The target, a putative tail fiber protein from Bacillota with a gp53-like C-terminal domain (possibly just one domain of it): MVYPNTQWGVGGQDNVVKTEVTFPIRFTRLFIANAIDAYWSGSDTPRYFANSVSESNNTKAVFVASDRYAASYYWFALGII

The starting antibody Fv: VH: EVQLVESGGGLVQPGGSLRLSCAASEFTSIVLADSWVRQAPGKGLEWVSVIYLGNLTSYADSVKGRFTISRDSSKNTLYLQMNSLRAEDTAVYYCARLGQGPPDYYWGQGTLVTVSS VL: DIQMTQPPSPLFASVGDRVTITCRASQSIRDSLAWYQQKPGKAPKLLIYKASTLQSGVPSRFSGSGSETEFTLTISSLQPDDFATYYCQQRYSNTWTFGQGTKVEIK

Predicted structure:
Amino acid sequence: MVYPNTQWGVGGQDNVVKTEVTFPIRFTRLFIANAIDAYWSGSDTPRYFANSVSESNNTKAVFVASDRYAASYYWFALGII
Amino acid sequence: EVQLVESGGGLVQPGGSLRLSCAASEFTSIVLADSWVRQAPGKGLEWVSVIYLGNLTSYADSVKGRFTISRDSSKNTLYLQMNSLRAEDTAVYYCARLGQGPPDYYWGQGTLVTVSS
Amino acid sequence: DIQMTQPPSPLFASVGDRVTITCRASQSIRDSLAWYQQKPGKAPKLLIYKASTLQSGVPSRFSGSGSETEFTLTISSLQPDDFATYYCQQRYSNTWTFGQGTKVEIK
């Protein structure tokens, strides 16, 4: 039986659309990574992310945001350690 | 409900340093951002700095390189380290907090910083 | 940085007047604009966020409109308690710049 490991955190980017997070623990196989804006709906503009699969690897995830001011986002990654 | 109380203001000579503190009376469920805003006597509001969830920071050009925003989450306290102070830094300094939930936007009452010989 | 411009102060008005205060951004900020009221010796008070959403506890005579670069705060019928200075602030970028403020004074 194989159990996937989850890693997660908070990231941010300023004045760029591309951002990356370094995993606390290197995966032997990354399955998926995603990011969700730490947005409060009454306060700010919501931002959205795409995971750049080609630029992500076992040590990092790369995200492309909908604009350049995703100051706080939650991220997670699933894989095998 | 949540109260923010600034402290650490006072009189300081040009070139001096001060550290401002902003204590919150209770935790909000999530703090999206904490900020410092200042107001020189008889002048308008000037945004100084922000620290976001995840610790991204940003500064106004007028203070960049001289001021540092930080926080201690275990003490629910925001800080502003002000170095190389100038006469134009004289102002009332407010802290402000943007919390998650209903839009909870809190301001402290301010602390006066006076920079003069 | 995104500059926020408010028209020159003061704005003179009488109790009962409809008061309109404008704010212009140097680039699109979508709807990421807040309005504050400040009285002498007091901390600013949030009135409106996200351009048009009224903060809890704020009288319904206050309203906000606009998006992108042009924004308006309206007081439908000015009350004695409304003589104050009003600031706009953008929170679209990571530098939360304010406008210069518009002081509403008794005519």

The site combined strands (V10 to Q13, D37, S72, Y74) with loops (D14, N15, A38 to T45, R47, D67, Y69 to A71). Antibody residues are marked HC or LC for heavy or light chain, and unmarked ones are the target's. Numbering is sequential along each chain. All structures and outcomes here were computed, not measured, and may not reflect real binding.

## Design 1: HC 101

The first mutation was G to R at HC position 101, where the CDR-H3 glycine grazed W40. It was expected to leave the complex about as stable, so the start remained the baseline. The arginine found no steady partner, and LC S32 and LC K50 each lost a hydrogen bond at no apparent cost.

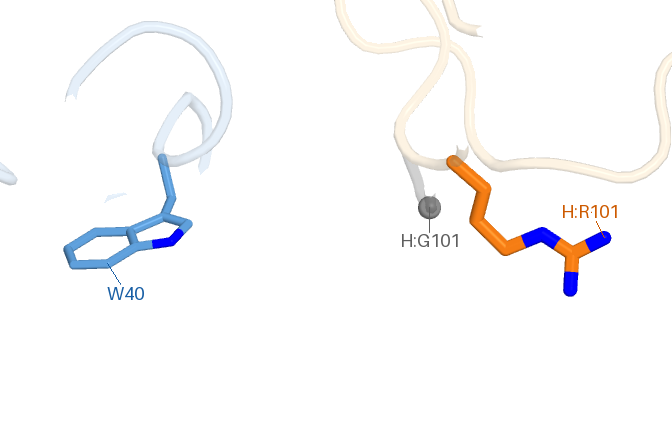
G to R at HC 101 near W40, with the old residue gray, the new one orange and the target blue. Each close-up shows one of several predicted models, with close polar atoms joined by dashes; the discussion ignores those that don't recur across predictions.

## Design 2: HC 54

Next came G to S at HC position 54, in CDR-H2, where glycine only brushed V10. This was expected to improve binding, and it became the baseline. Serine hydrogen-bonded to the A71 backbone and to S72, which it also packed against. A small hydroxyl side chain probably suited the polar groups on this strand.

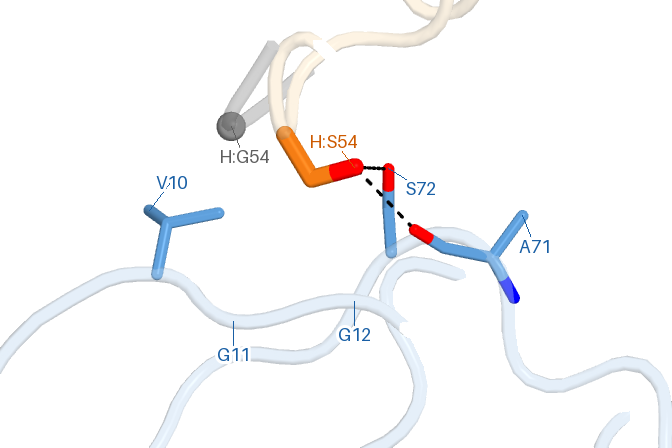
G to S at HC 54, with V10, A71 and S72.

## Design 3: LC 49

Y to H at LC position 49 replaced a framework tyrosine resting on G42. Predicted affinity was neither raised nor lowered, and the tyrosine stayed. Histidine rested on G42 too, suggesting that either ring could cover it.

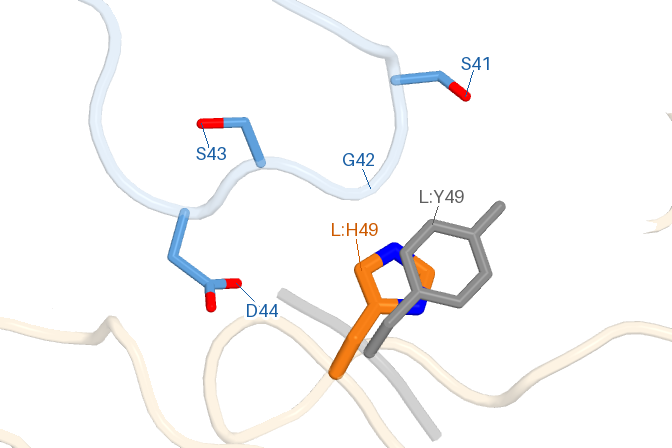
Y to H at LC 49, beside S41 through D44.

## Design 4: HC 54, HC 101 and LC 93

This design combined S to H at HC position 54, G to D at HC position 101 and S to M at LC position 93. The old residues had, respectively, bonded to A71 and S72, grazed S41 and packed against Y69. The computed verdict was strongly unfavorable, and the baseline held. No reliable pose emerged. Losing the HC S54 bonds was a plausible cause, but no mutation could be singled out.

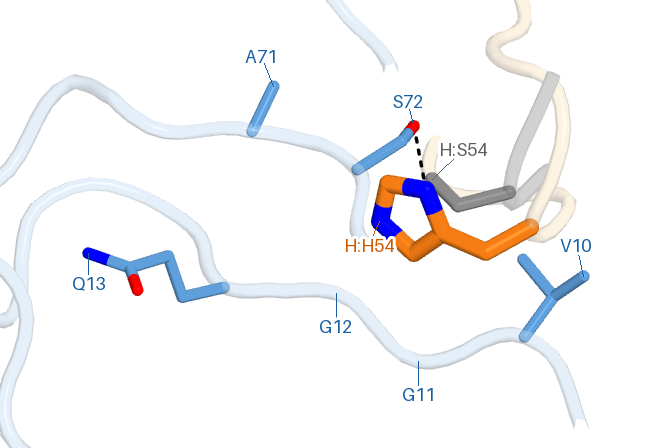
S to H at HC 54, with V10 through Q13, A71 and S72.

## Design 5: HC 56

L to V at HC position 56 shortened a side chain lying against Q13, D14 and A71. Modelled binding was preserved, and the baseline was unchanged. Valine touched G12 instead, and LC N94 let go of D14, so that hydrogen bond seemed dispensable.

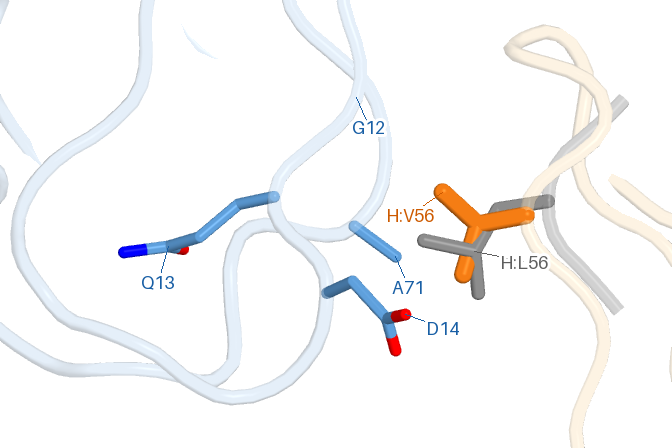
L to V at HC 56, with G12, Q13, D14 and A71.

## Design 6: HC 54, LC 93 and LC 94

The mutations were S to Y at HC position 54, S to Y at LC position 93 and N to D at LC position 94. HC S54 had held A71 and S72, both LC residues had touched Y69, and LC N94 had bonded to D14. The variant was predicted to bind far worse and was dropped. It could not be placed with confidence. Crowding by either tyrosine, or repulsion between the aspartate and D14, might have contributed.

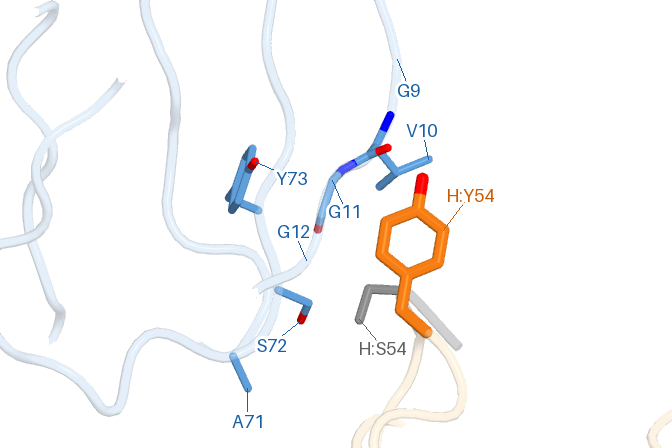
S to Y at HC 54, with G9 through G12 and A71 through Y73.

## Design 7: LC 30

R to Q at LC position 30 removed a CDR-L1 arginine that touched T45 and formed a salt bridge with D67. The complex was expected to be about as stable, and the arginine stayed. Glutamine only skimmed T45, while LC Y92 regained contact there. The salt bridge apparently added little, or its loss was offset.

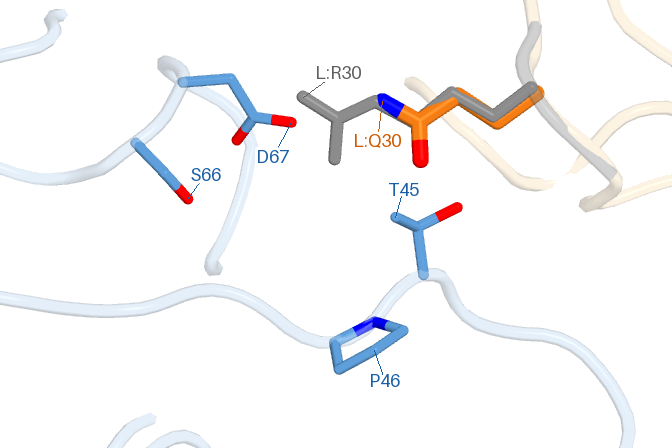
R to Q at LC 30, with T45, P46, S66 and D67.

## Design 8: HC 56, HC 58 and LC 49

L to V at HC position 56 returned, with S to R at HC position 58 and Y to R at LC position 49. The leucine had touched Q13, D14 and A71, the serine had grazed D14, and the tyrosine had covered G42. Binding was expected to improve, and all three entered the baseline.

The pose shifted, with HC V56 on G12, HC R58 lightly touching Q13 through N15, and LC R49 brushing W40. Since the valine alone had been neutral, the gain probably involved one or both arginines. Positive charge may have suited this aspartate-rich site, but such light contacts did not settle the cause.

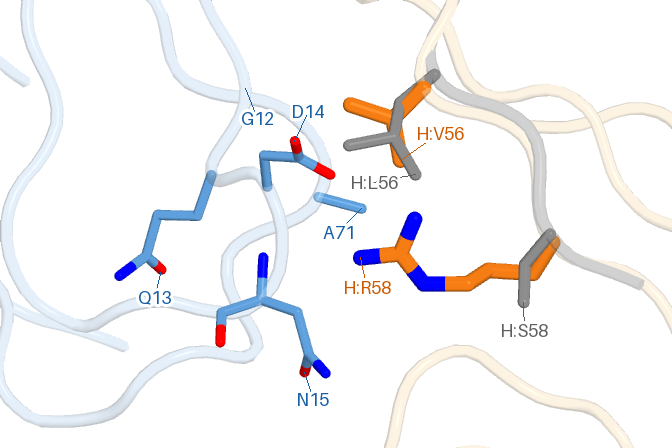
L to V at HC 56 and S to R at HC 58, with G12 through N15 and A71.

## Design 9: LC 91

R to L at LC position 91 replaced a CDR-L3 arginine lying against S43. Predicted affinity was lowered, so the arginine stayed. Leucine barely reached S41, LC S32 lost its hydrogen bonds to T45, and LC D31 bonded to S43 but sat near the like-charged D44. The arginine may have helped align the LC with this loop.

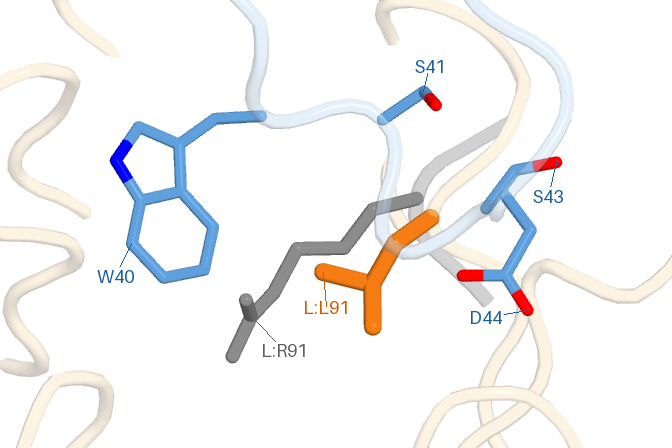
R to L at LC 91, with W40, S41, S43 and D44.

## Design 10: LC 92

Y to L at LC position 92 changed a residue that packed against T45 and Y69 and bonded to R47 through its backbone. The computed verdict was unfavorable, and the baseline held. Leucine kept the R47 bond and the Y69 contact but lost T45, although LC R30 regained its bridge to D67. The broader aromatic ring likely spanned this patch better.

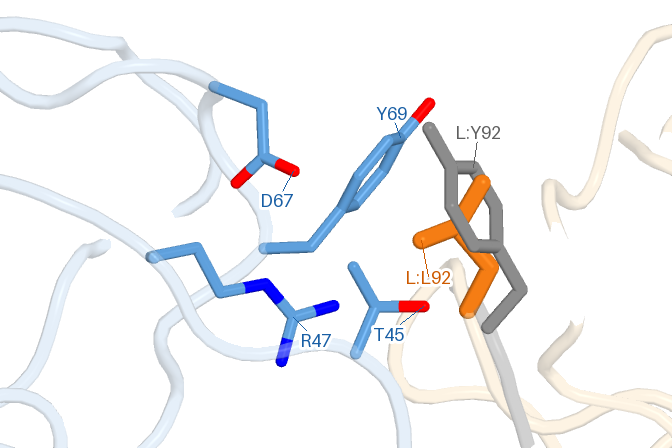
Y to L at LC 92, with T45, R47, D67 and Y69.

## Design 11: HC 104, LC 91 and LC 92

D to S at HC position 104 came with R to V at LC position 91 and Y to A at LC position 92. The aspartate had no steady partner, the arginine had touched S43, and the tyrosine had engaged T45, R47 and Y69. Modelled binding was greatly diminished, and none was kept. LC A92 retained only the backbone bond to R47, LC V91 grazed S43, and HC S104 grazed W40. Lost CDR-L3 packing was a likely cause, consistent with the previous two designs.

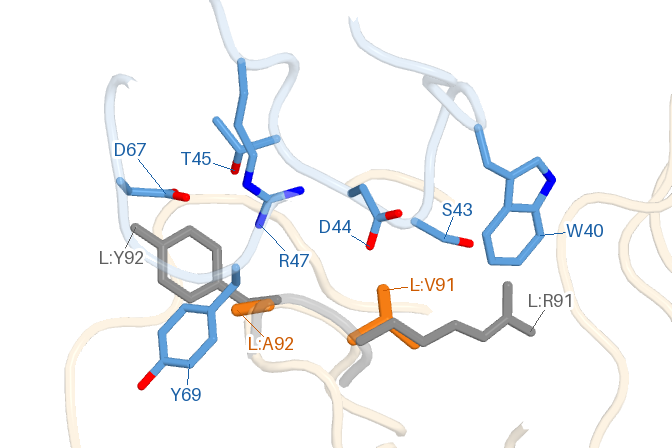
Y to A at LC 92 and R to V at LC 91, with S43, T45, R47 and Y69.

## Design 12: LC 94

N to R at LC position 94 replaced an asparagine that by then only brushed Y69 and A71. The variant was predicted to bind better and became the baseline. In a shifted pose, arginine formed salt bridges with D37 and D44, bonded to the T45 and A70 backbones, and packed against A70. Reaching these carboxylates and carbonyls apparently outweighed sitting near the positive R47.

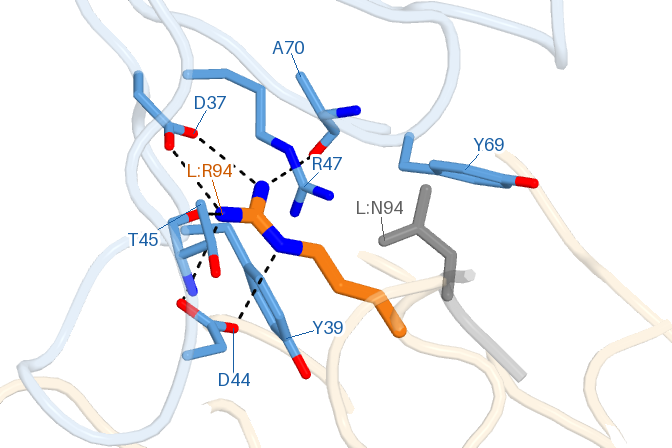
N to R at LC 94, with D37, D44, T45, R47 and A70.

## Design 13: HC 98, LC 95 and LC 96

This design made L to E at HC position 98, T to S at LC position 95 and W to Y at LC position 96. None of the old residues had steady target contact. The set was expected to weaken the complex and was dropped. HC E98 packed against W40 and hydrogen-bonded to it, while the other two still had no steady partner. These contacts did not explain the loss.

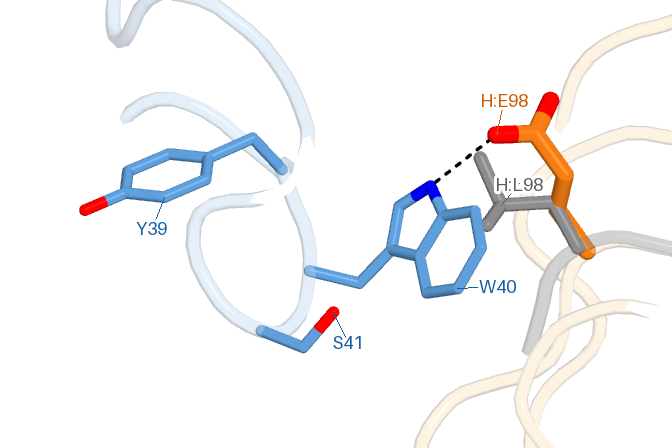
L to E at HC 98, with Y39, W40 and S41.

## Design 14: HC 98

L to E at HC position 98 was then made alone, again replacing a leucine without a steady partner. It was expected to weaken binding, and the leucine stayed. Glutamate lay against W40 without the hydrogen bond. This mutation was therefore enough to cause a loss, perhaps because a carboxylate was costly to bury near an acidic site.

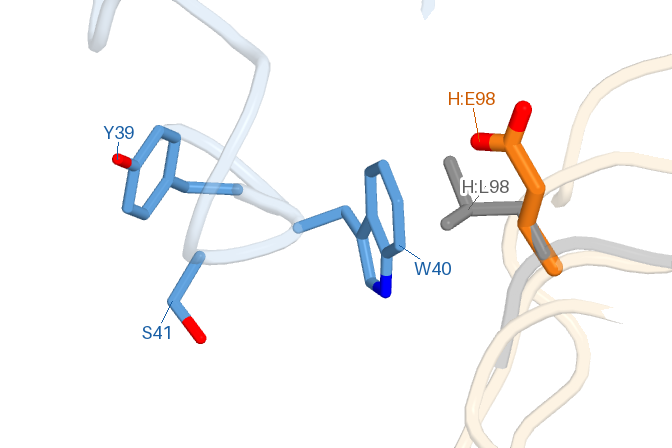
L to E at HC 98, beside Y39 through S41.

## Design 15: LC 94

R to W at LC position 94 exchanged the arginine bridging D37 and D44 for an aromatic ring. Predicted affinity fell sharply, and the baseline held. The pose moved, and tryptophan lay against N15, R68 and Y69. That packing seemingly could not replace the polar network, even with LC R49 now bridging to D44.

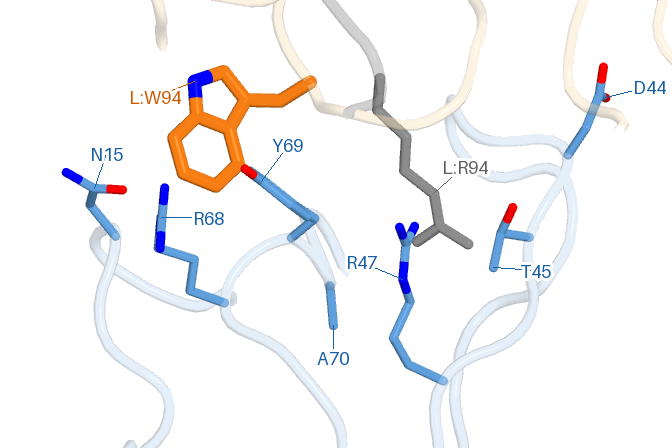
R to W at LC 94, with N15, D44, R68 and Y69.

## Design 16: HC 52

Y to R at HC position 52 replaced a CDR-H2 tyrosine resting on A71. The computed verdict was strongly unfavorable, so the tyrosine stayed. The arginine kept the A71 contact and bridged to D44, but LC R94 lost D37 and the T45 backbone while picking up D14. The two arginines may have competed for the same acidic patch.

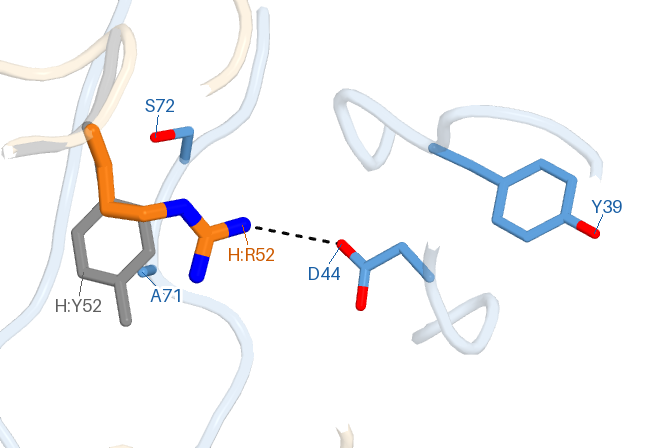
Y to R at HC 52, with Y39, D44, A71 and S72.

## Design 17: HC 54

S to P at HC position 54 replaced the serine bonded to A71 and S72. Modelled binding was diminished, and the serine stayed. Proline packed against V10 and G11 in a shifted pose, HC L53 left Y74, and LC R94 lost D37. Lacking both a hydroxyl and a backbone NH, proline probably could not anchor the loop as serine had.

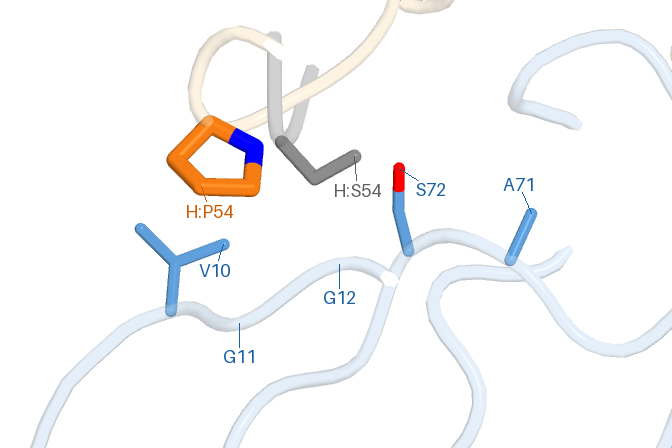
S to P at HC 54, with V10, G11, A71 and S72.

Design 12 was the best overall: VH: EVQLVESGGGLVQPGGSLRLSCAASEFTSIVLADSWVRQAPGKGLEWVSVIYLSNVTRYADSVKGRFTISRDSSKNTLYLQMNSLRAEDTAVYYCARLGQGPPDYYWGQGTLVTVSS VL: DIQMTQPPSPLFASVGDRVTITCRASQSIRDSLAWYQQKPGKAPKLLIRKASTLQSGVPSRFSGSGSETEFTLTISSLQPDDFATYYCQQRYSRTWTFGQGTKVEIK

It carried HC S54, HC V56, HC R58, LC R49 and LC R94. It was predicted to bind far better than the start, with moderate confidence in the modelled interface.

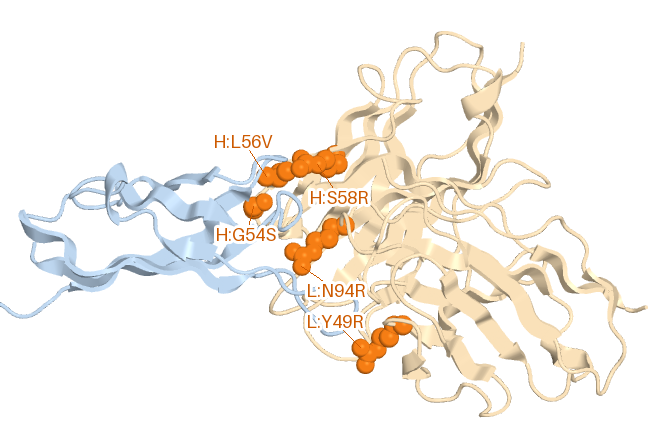
The whole final complex, with the target pale blue, the binder pale orange and side chains that differ from the start as orange spheres.

Against this target, the predictions favored two anchors: a small hydrogen-bonding serine at HC 54 against A71 and S72, and a long, positive arginine at LC 94 reaching D37 and D44. They also favored keeping LC R91 beside S43, an aromatic LC Y92 across T45 and Y69, and HC Y52 on A71. HC R58 ended up bridging to D14 and LC R49 bonding to the G42 backbone, though neither was tested alone. LC 30 and HC 56 tolerated the substitutions tried.

The predictions disfavored proline at HC 54, aliphatic replacements at LC 91 or LC 92, tryptophan at LC 94 and glutamate at HC 98. Bulky rings at HC 54 were suspect, but appeared only in combinations. Positive charge was favored only in certain places, since arginine added nothing at HC 101 and was strongly disfavored at HC 52.